# Variants of a minibinder against beta-hydroxyacyl-ACP dehydratase

The target was beta-hydroxyacyl-ACP dehydratase from Phycisphaerae.

Target sequence: MSGGHNVPNTMIKTILEQDGDRIRATCDLSGDEDFLKDHFPTFPIMPGVMMLEVLVQAARHLLPDQDEAPWVLEGVKAMKYGQMVRPGETLEVEIIRGKTSEEGSVTFKGGGVLRRGAGIRGDGETVLSGRFTMRKRCDRSRG

Starting binder, the first reference: MDWAEFFGIAGDPEFQAGVIEIEVEDEENMIVHVRAPERFLPRLSREVREWLRRNFEITTRRNPDGTVTFRFELRRR

The predicted pose of the binder on its target:
Amino acid sequence: MSGGHNVPNTMIKTILEQDGDRIRATCDLSGDEDFLKDHFPTFPIMPGVMMLEVLVQAARHLLPDQDEAPWVLEGVKAMKYGQMVRPGETLEVEIIRGKTSEEGSVTFKGGGVLRRGAGIRGDGETVLSGRFTMRKRCDRSRG
Amino acid sequence: MDWAEFFGIAGDPEFQAGVIEIEVEDEENMIVHVRAPERFLPRLSREVREWLRRNFEITTRRNPDGTVTFRFELRRR
């Protein structure tokens, strides 16, 4: 892991591009990941929940640092899953930051494509696409 | 959303055989029920379980047939 800015993003391997409202990044599946070693019998694949975590981790790069309260997922809208990501493959994600609500929630458009190498069948195909919101965690109204 | 893909169980023989069943209560608010053997959550990988507990409020109820219904509701707080 290069660059001090990638701590604590354990799933992000490389930041390919970043400006104020947009980030492109990669997550490489080596095959040794804990989530690939679960009950799935023959052909391990990346679960959708872990793909969403990659989007969330990438989106945190577009948000202010918060020492007291982390930014967490608030909701998901129109999230669609396509191609699978298997050991040895890469998920390349792109996140575009949208508006901040009056309550402080931030909307993102995000998705990812499969990377196998130029010219390889299936390279560049959509893995997931949708919108999600994030907010700072708040304990005051736990109820 | 394809919830079997989300949980990573689309290829699970118990899901394919109907032993594990998913029922969506509210797609927009991410509220879903999973009817499964009691060991459903322990069988998921540690990283997936921890992610689910961090992001979802999870409640359980035991069914008359011995299965458990796990209700996942995305945390508001």

All structures and binding outcomes below were predicted computationally, and none was measured.

## A10E

The A10E variant was predicted to bind about as well as the reference and was not kept. Neither alanine nor glutamate at this binder loop position made a consistent target contact. Elsewhere, the backbone of binder R75 gained a hydrogen bond to target R135, without evident benefit.

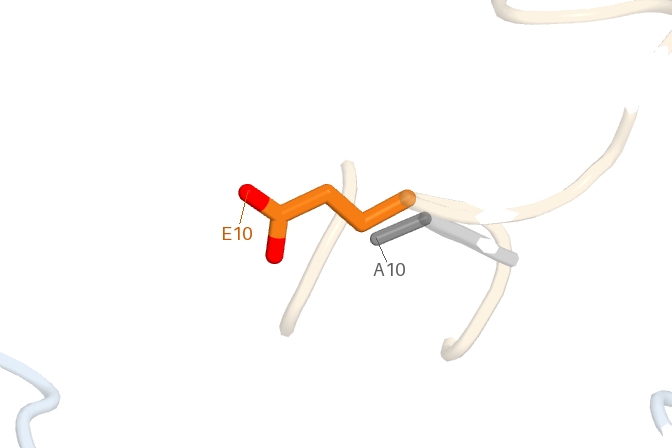
A10E is shown with no target residue near enough to draw, in the colours used for all close-ups: old side chain gray, new side chain orange, target blue. These views use one predicted model apiece and draw its polar contacts as dashes; the text follows the consensus of the predictions, so the two can differ.

## E47K

E47K left predicted binding essentially unchanged, and the reference stood. In binder helix 3, lysine preserved the packing and backbone hydrogen bond with target D34 while removing a like-charge pairing. Binder S45 and W51 also reached target D38 and M50, respectively. Relieving the repulsion was apparently not enough.

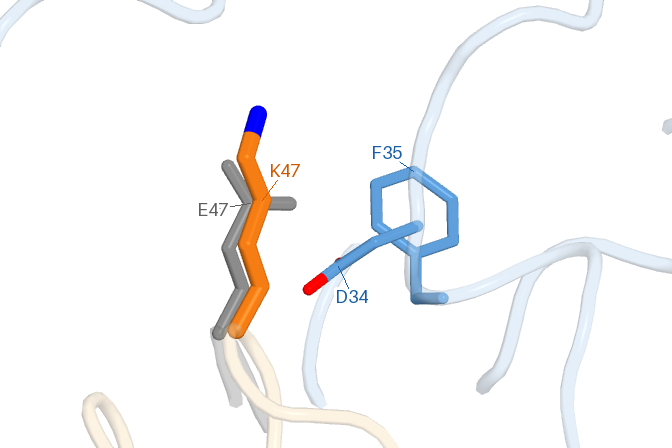
E47K is shown with target D34 and F35.

## M1I and E5P

With M1I and E5P, the binder was predicted to bind far worse, and both were dropped. No reliable complex emerged. Binder M1 had only grazed target V76, M79 and Y81, whereas E5 had shared a backbone hydrogen bond with target G48. Proline lacks an amide hydrogen and may have distorted helix 1, though its effect was not isolated.

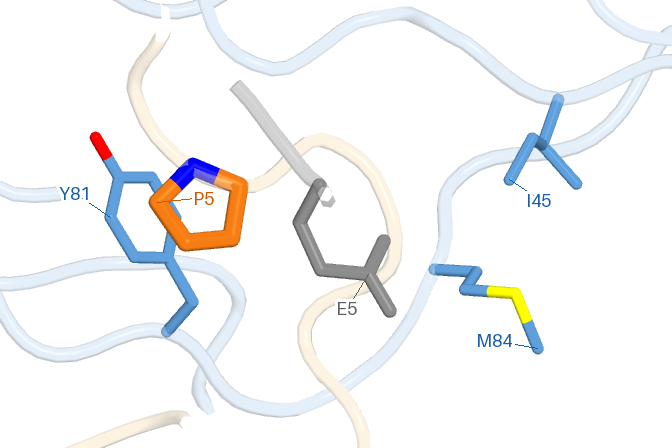
E5P is shown with target I45, Y81 and M84.

## F6Q and S45H

Far worse binding was predicted for F6Q with S45H, and the variant was discarded. Its placement on the target was uncertain. In helix 1, binder F6 had rested against target V49 and joined it through a backbone hydrogen bond, while loop residue S45 had lain against target D34 and F35. Either the loss of a hydrophobic ring or crowding by histidine could have been responsible.

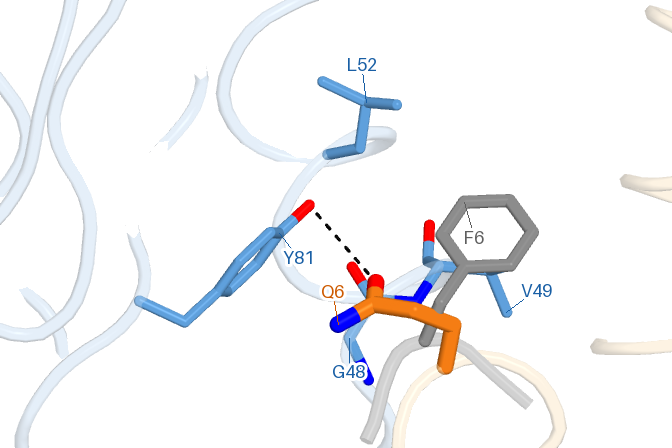
F6Q is shown with target G48, V49, L52 and Y81.

## D2M and I9E

The variant carrying D2M and I9E was predicted to bind much worse and was set aside. It could not be docked reliably. Binder loop residues D2 and I9 had only brushed target Y81 and F40, respectively, and such light contacts did not explain the loss.

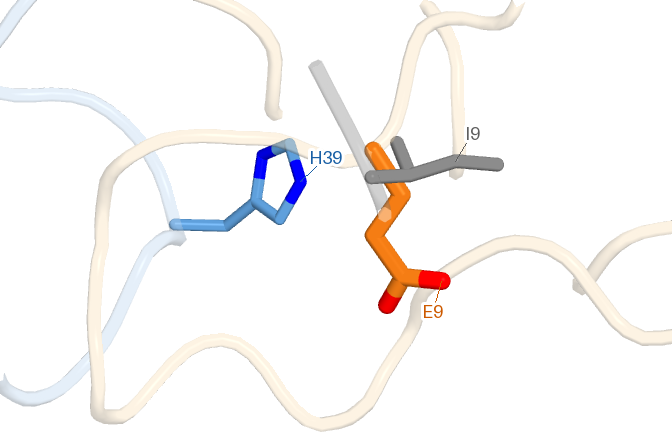
I9E is shown near target H39, with the variant superimposed on the reference pose.

## L44P and E47L

L44P and E47L together were predicted to bind worse and were not retained. Proline lost the binder loop's faint contact with target H39, while leucine kept the packing and backbone hydrogen bond with target D34. Binder R54 gained a salt bridge to target E53, and binder S45 reached target D38. Proline may have constrained the loop unfavorably, but leucine could also have contributed.

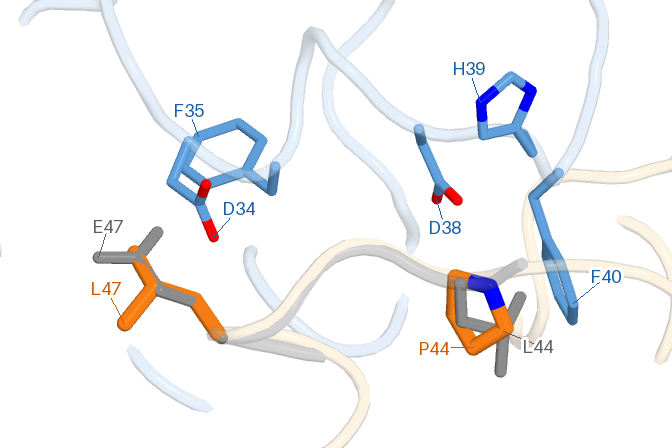
E47L and L44P are shown with target D34, F35, D38, H39 and F40.

## F7V and R43H

Combining F7V with R43H made predicted binding far worse, so the reference remained. No dependable binding mode was found. Binder F7, in helix 1, had lightly touched target P47, and loop residue R43 had skimmed target D38 and H39. Valine suits helices poorly and histidine gives up most of the positive charge, but neither explanation was tested alone.

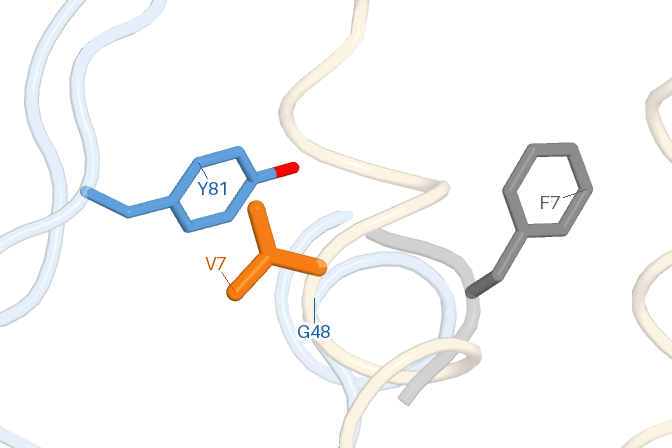
F7V is shown with target G48 and Y81, with the variant overlaid on the reference pose.

## G8D

The single replacement G8D was predicted to bind far worse and was rejected. The resulting complex was unreliable. Binder G8 had sat in a loop just within reach of target H39, F40 and P47. Glycine probably supplied a close fit or backbone geometry that a larger, charged residue could not match.

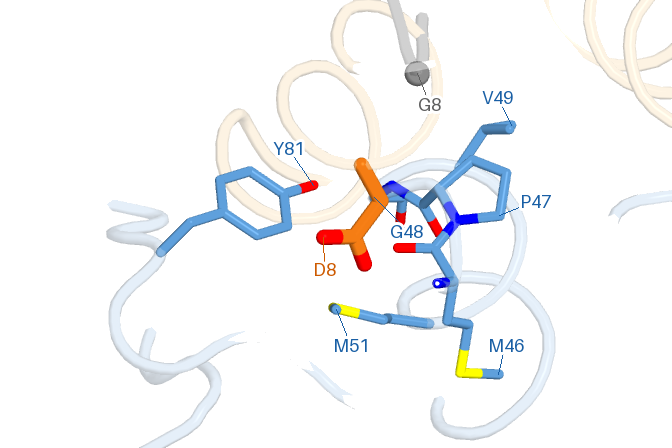
G8D is shown on the reference pose with target M46, P47, G48, V49, M51 and Y81.

## R77H

Predicted binding was similar with R77H, which was not adopted. The binder's terminal arginine had loosely contacted target R135, R137, C138, S141 and R142, whereas histidine settled against target V72 and R137. Binder E47 also gained hydrogen bonds to the backbone of target D34 and F35. These additions brought no clear advantage.

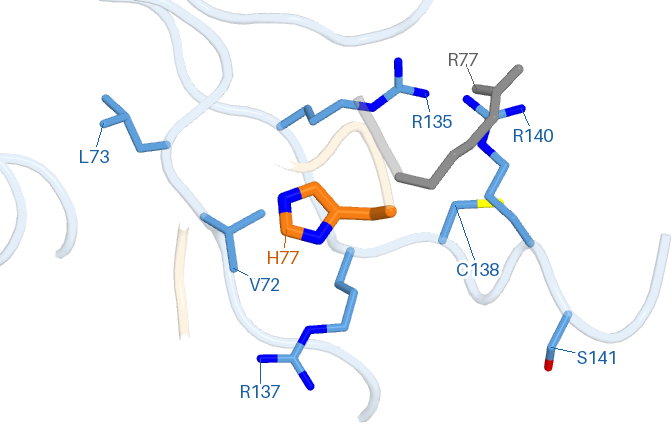
R77H is shown with target residues including V72, R135 and R137.

## A10N and M30P

A10N paired with M30P was predicted to bind much worse, and neither was kept. The binder had no well-defined placement. Its A10 had made no lasting target contact, but M30, in strand 2, had leaned on target V76. Proline could have disrupted both the strand and this hydrophobic contact, although asparagine's role was not separated.

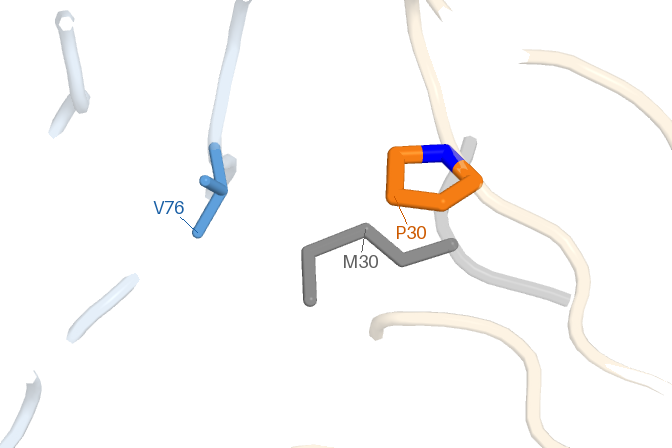
M30P is shown with target V76.

## M1Q and R43N

For M1Q with R43N, predicted binding was far worse, and the variant was dropped. No trustworthy complex was obtained. Binder M1 had made marginal contacts with target V76, M79 and Y81, as had R43 with target D38 and H39. Both positions had appeared in earlier unfavorable pairs, but these contacts did not reveal which mattered.

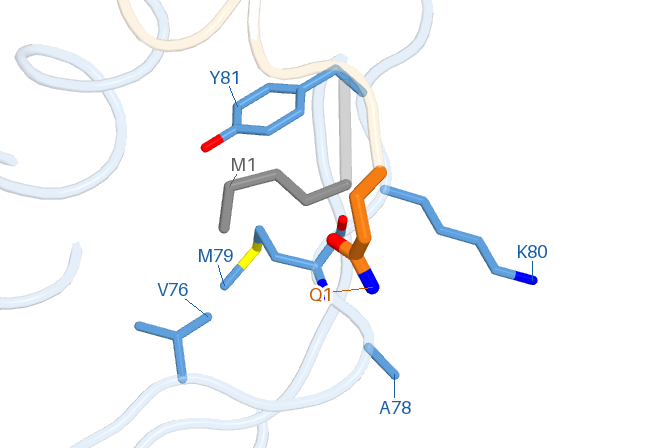
M1Q is shown with target V76, A78, M79, K80 and Y81.

## D12Y and S45L

The D12Y and S45L variant was predicted to bind far worse and was not pursued. Its orientation was unresolved. Binder loop residue D12 had grazed target F40, and S45 had fitted against target D34 and F35. Leucine may have been too bulky there, though tyrosine could also have interfered.

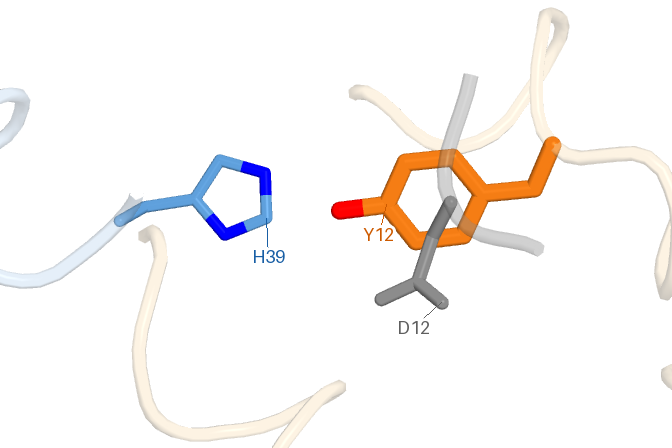
D12Y is shown with target H39.

## L44M and L74F

L44M with L74F was predicted to bind better, and this variant became the reference. Methionine extended the binder loop's light contact with target H39 to D38. In strand 4, leucine had only skirted target L73, E74 and G75, whereas phenylalanine lay firmly against L73 and E74. The broader ring plausibly covered this target strand more fully, but the gain belonged to the pair.

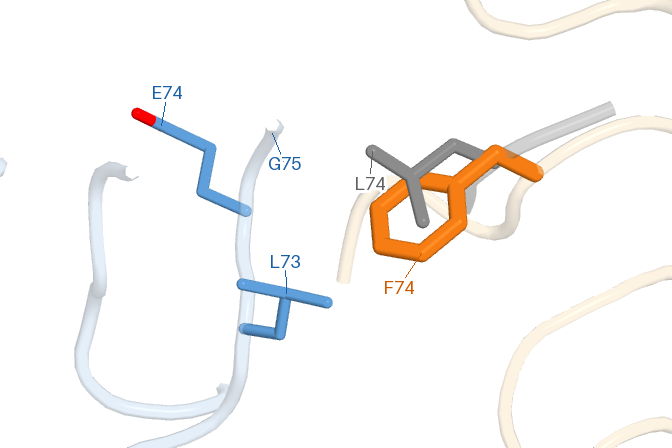
L74F is shown with target L73, E74 and G75.

## A10E and E47S

Better binding was predicted for A10E with E47S, and both were carried into the new reference. Binder position 10 still made no persistent target contact. At position 47, serine removed the like charge beside target D34, hydrogen-bonded to it through both backbone and side chain, and contacted target M50.

Because A10E alone had been neutral in the starting binder, serine was the likelier contributor, though it was not tested alone. The neutral result for lysine suggested that a small hydrogen-bond donor mattered more than charge removal.

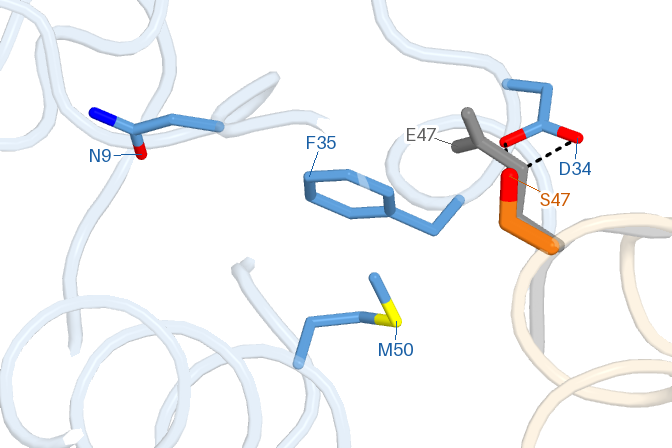
E47S is shown with target N9, D34, F35 and M50.

## E5Q

E5Q was predicted to bind better, and the variant became the reference. Glutamine in helix 1 retained glutamate's backbone hydrogen bond with target G48 and its packing against target Y81. Elsewhere, binder F40 and R43 gained contacts with target F40, and binder S45 with target D38. A neutral amide may have sat more easily beside the aromatic ring, but the unchanged local contacts did not establish a cause.

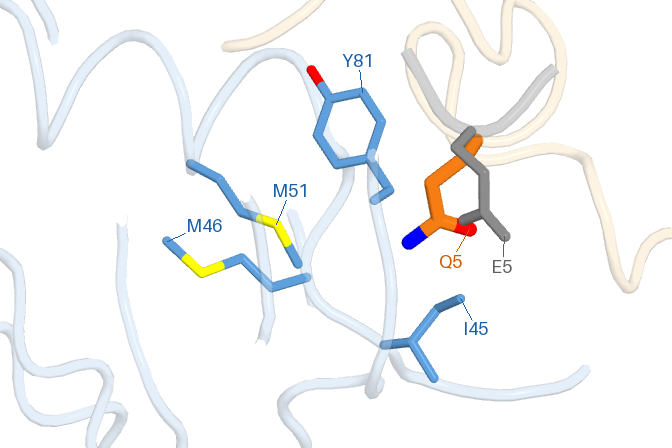
E5Q is shown with target I45, M46, M51 and Y81.

## G8L and W51K

Together, G8L and W51K were predicted to bind far worse and were discarded. No credible docking remained. Binder W51, in helix 3, had covered target V49, L52, E53 and L73 and hydrogen-bonded to E53, and lysine could hardly reproduce that broad surface. However, G8 had lain close to target H39, F40 and P47 and had already proved sensitive, so either replacement might have sufficed.

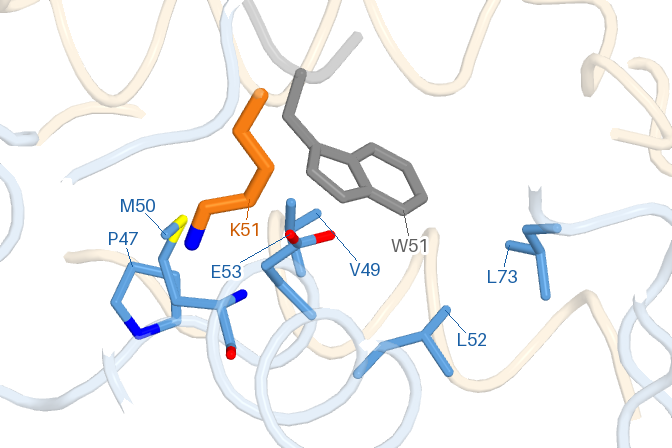
W51K is shown on the reference pose with target P47, V49, M50, L52, E53 and L73.

## S45H and R54F

The variant with S45H and R54F was predicted to bind much worse, leaving the reference in place. Binder S45 had nestled among target D34, F35, D38 and H39, with a backbone hydrogen bond to H39, but histidine retained only F35. In helix 3, phenylalanine exchanged a slight contact with target E53 for packing against target N6, V72 and R137.

Binder M44 also lost its contact with target H39, and binder R46 and S47 lost their backbone hydrogen bonds to target D34. This pattern suggested a displaced loop, though neither replacement was isolated.

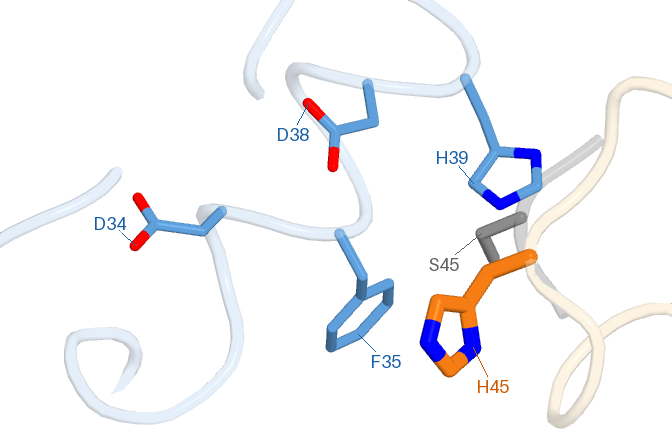
S45H is shown with target D34, F35, D38 and H39.

## I20L and S45Q

I20L with S45Q gave far worse predicted binding and was not kept. Leucine lost a faint binder loop contact with target F40, and glutamine only brushed target F35 and M50. Binder F7 lost its backbone hydrogen bond to target H39, while I9 and D12 lost contact with target F40. Every enlargement of S45 had accompanied a large predicted loss, consistent with a tight site, although each came with another replacement.

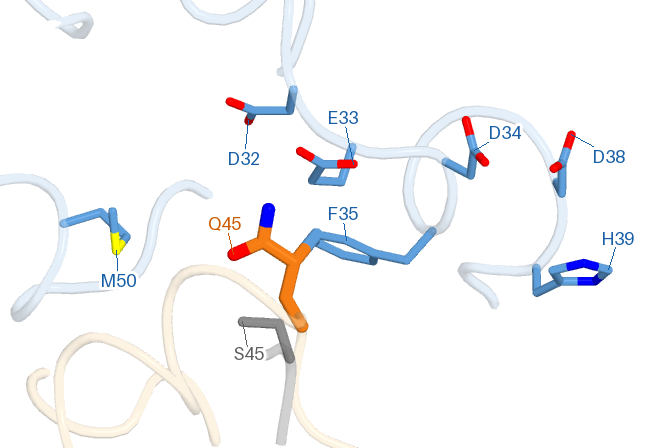
S45Q is shown with target residues including D34, F35, D38, H39 and M50.

## The resulting design

The best design carried E5Q, A10E, L44M, E47S and L74F. It was predicted to bind far better than the starting binder, with a confidently modelled interface.

Final sequence: MDWAQFFGIEGDPEFQAGVIEIEVEDEENMIVHVRAPERFLPRMSRSVREWLRRNFEITTRRNPDGTVTFRFEFRRR

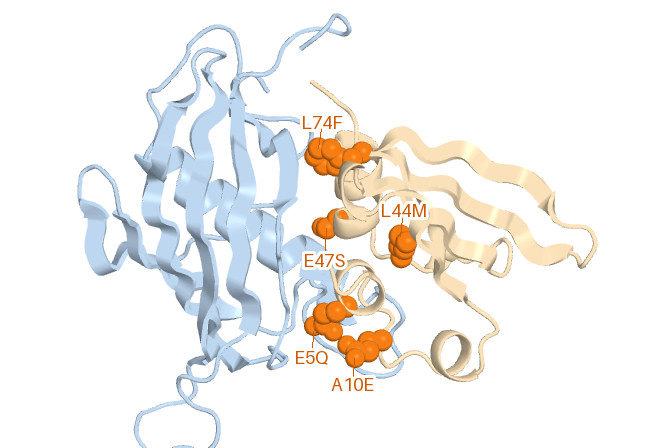
The whole final complex is shown with the target pale blue, the binder pale orange and the side chains that differ from the start as orange spheres.

## What the predictions favored

The predictions favored hydrophobic coverage of the target helix around V49 by binder F6, V48 and W51, with tryptophan also hydrogen-bonding to target E53. Binder Q5 and F6 formed backbone hydrogen bonds with target G48 and V49, and neutral glutamine was preferred to glutamate at position 5. Along the target strand from L73 to V76, the best design placed large nonpolar side chains, binder F74 and M30.

Around target D34 to F40, the models favored small residues and a close backbone approach: glycine at binder position 8 and, on evidence from paired replacements, serine at 45 and 47. Binder I9, D12, F40 and R43 surrounded target F40, and binder M44 met target H39. Positions 10 and 77 tolerated some change.

The predictions argued most directly against aspartate at binder position 8. Less directly, they disfavored bulk at 45, proline at 5, 30 or 44, and loss of the aromatic rings at 6, 7 or 51. Light contact in a model did not mean that a position was safe to change.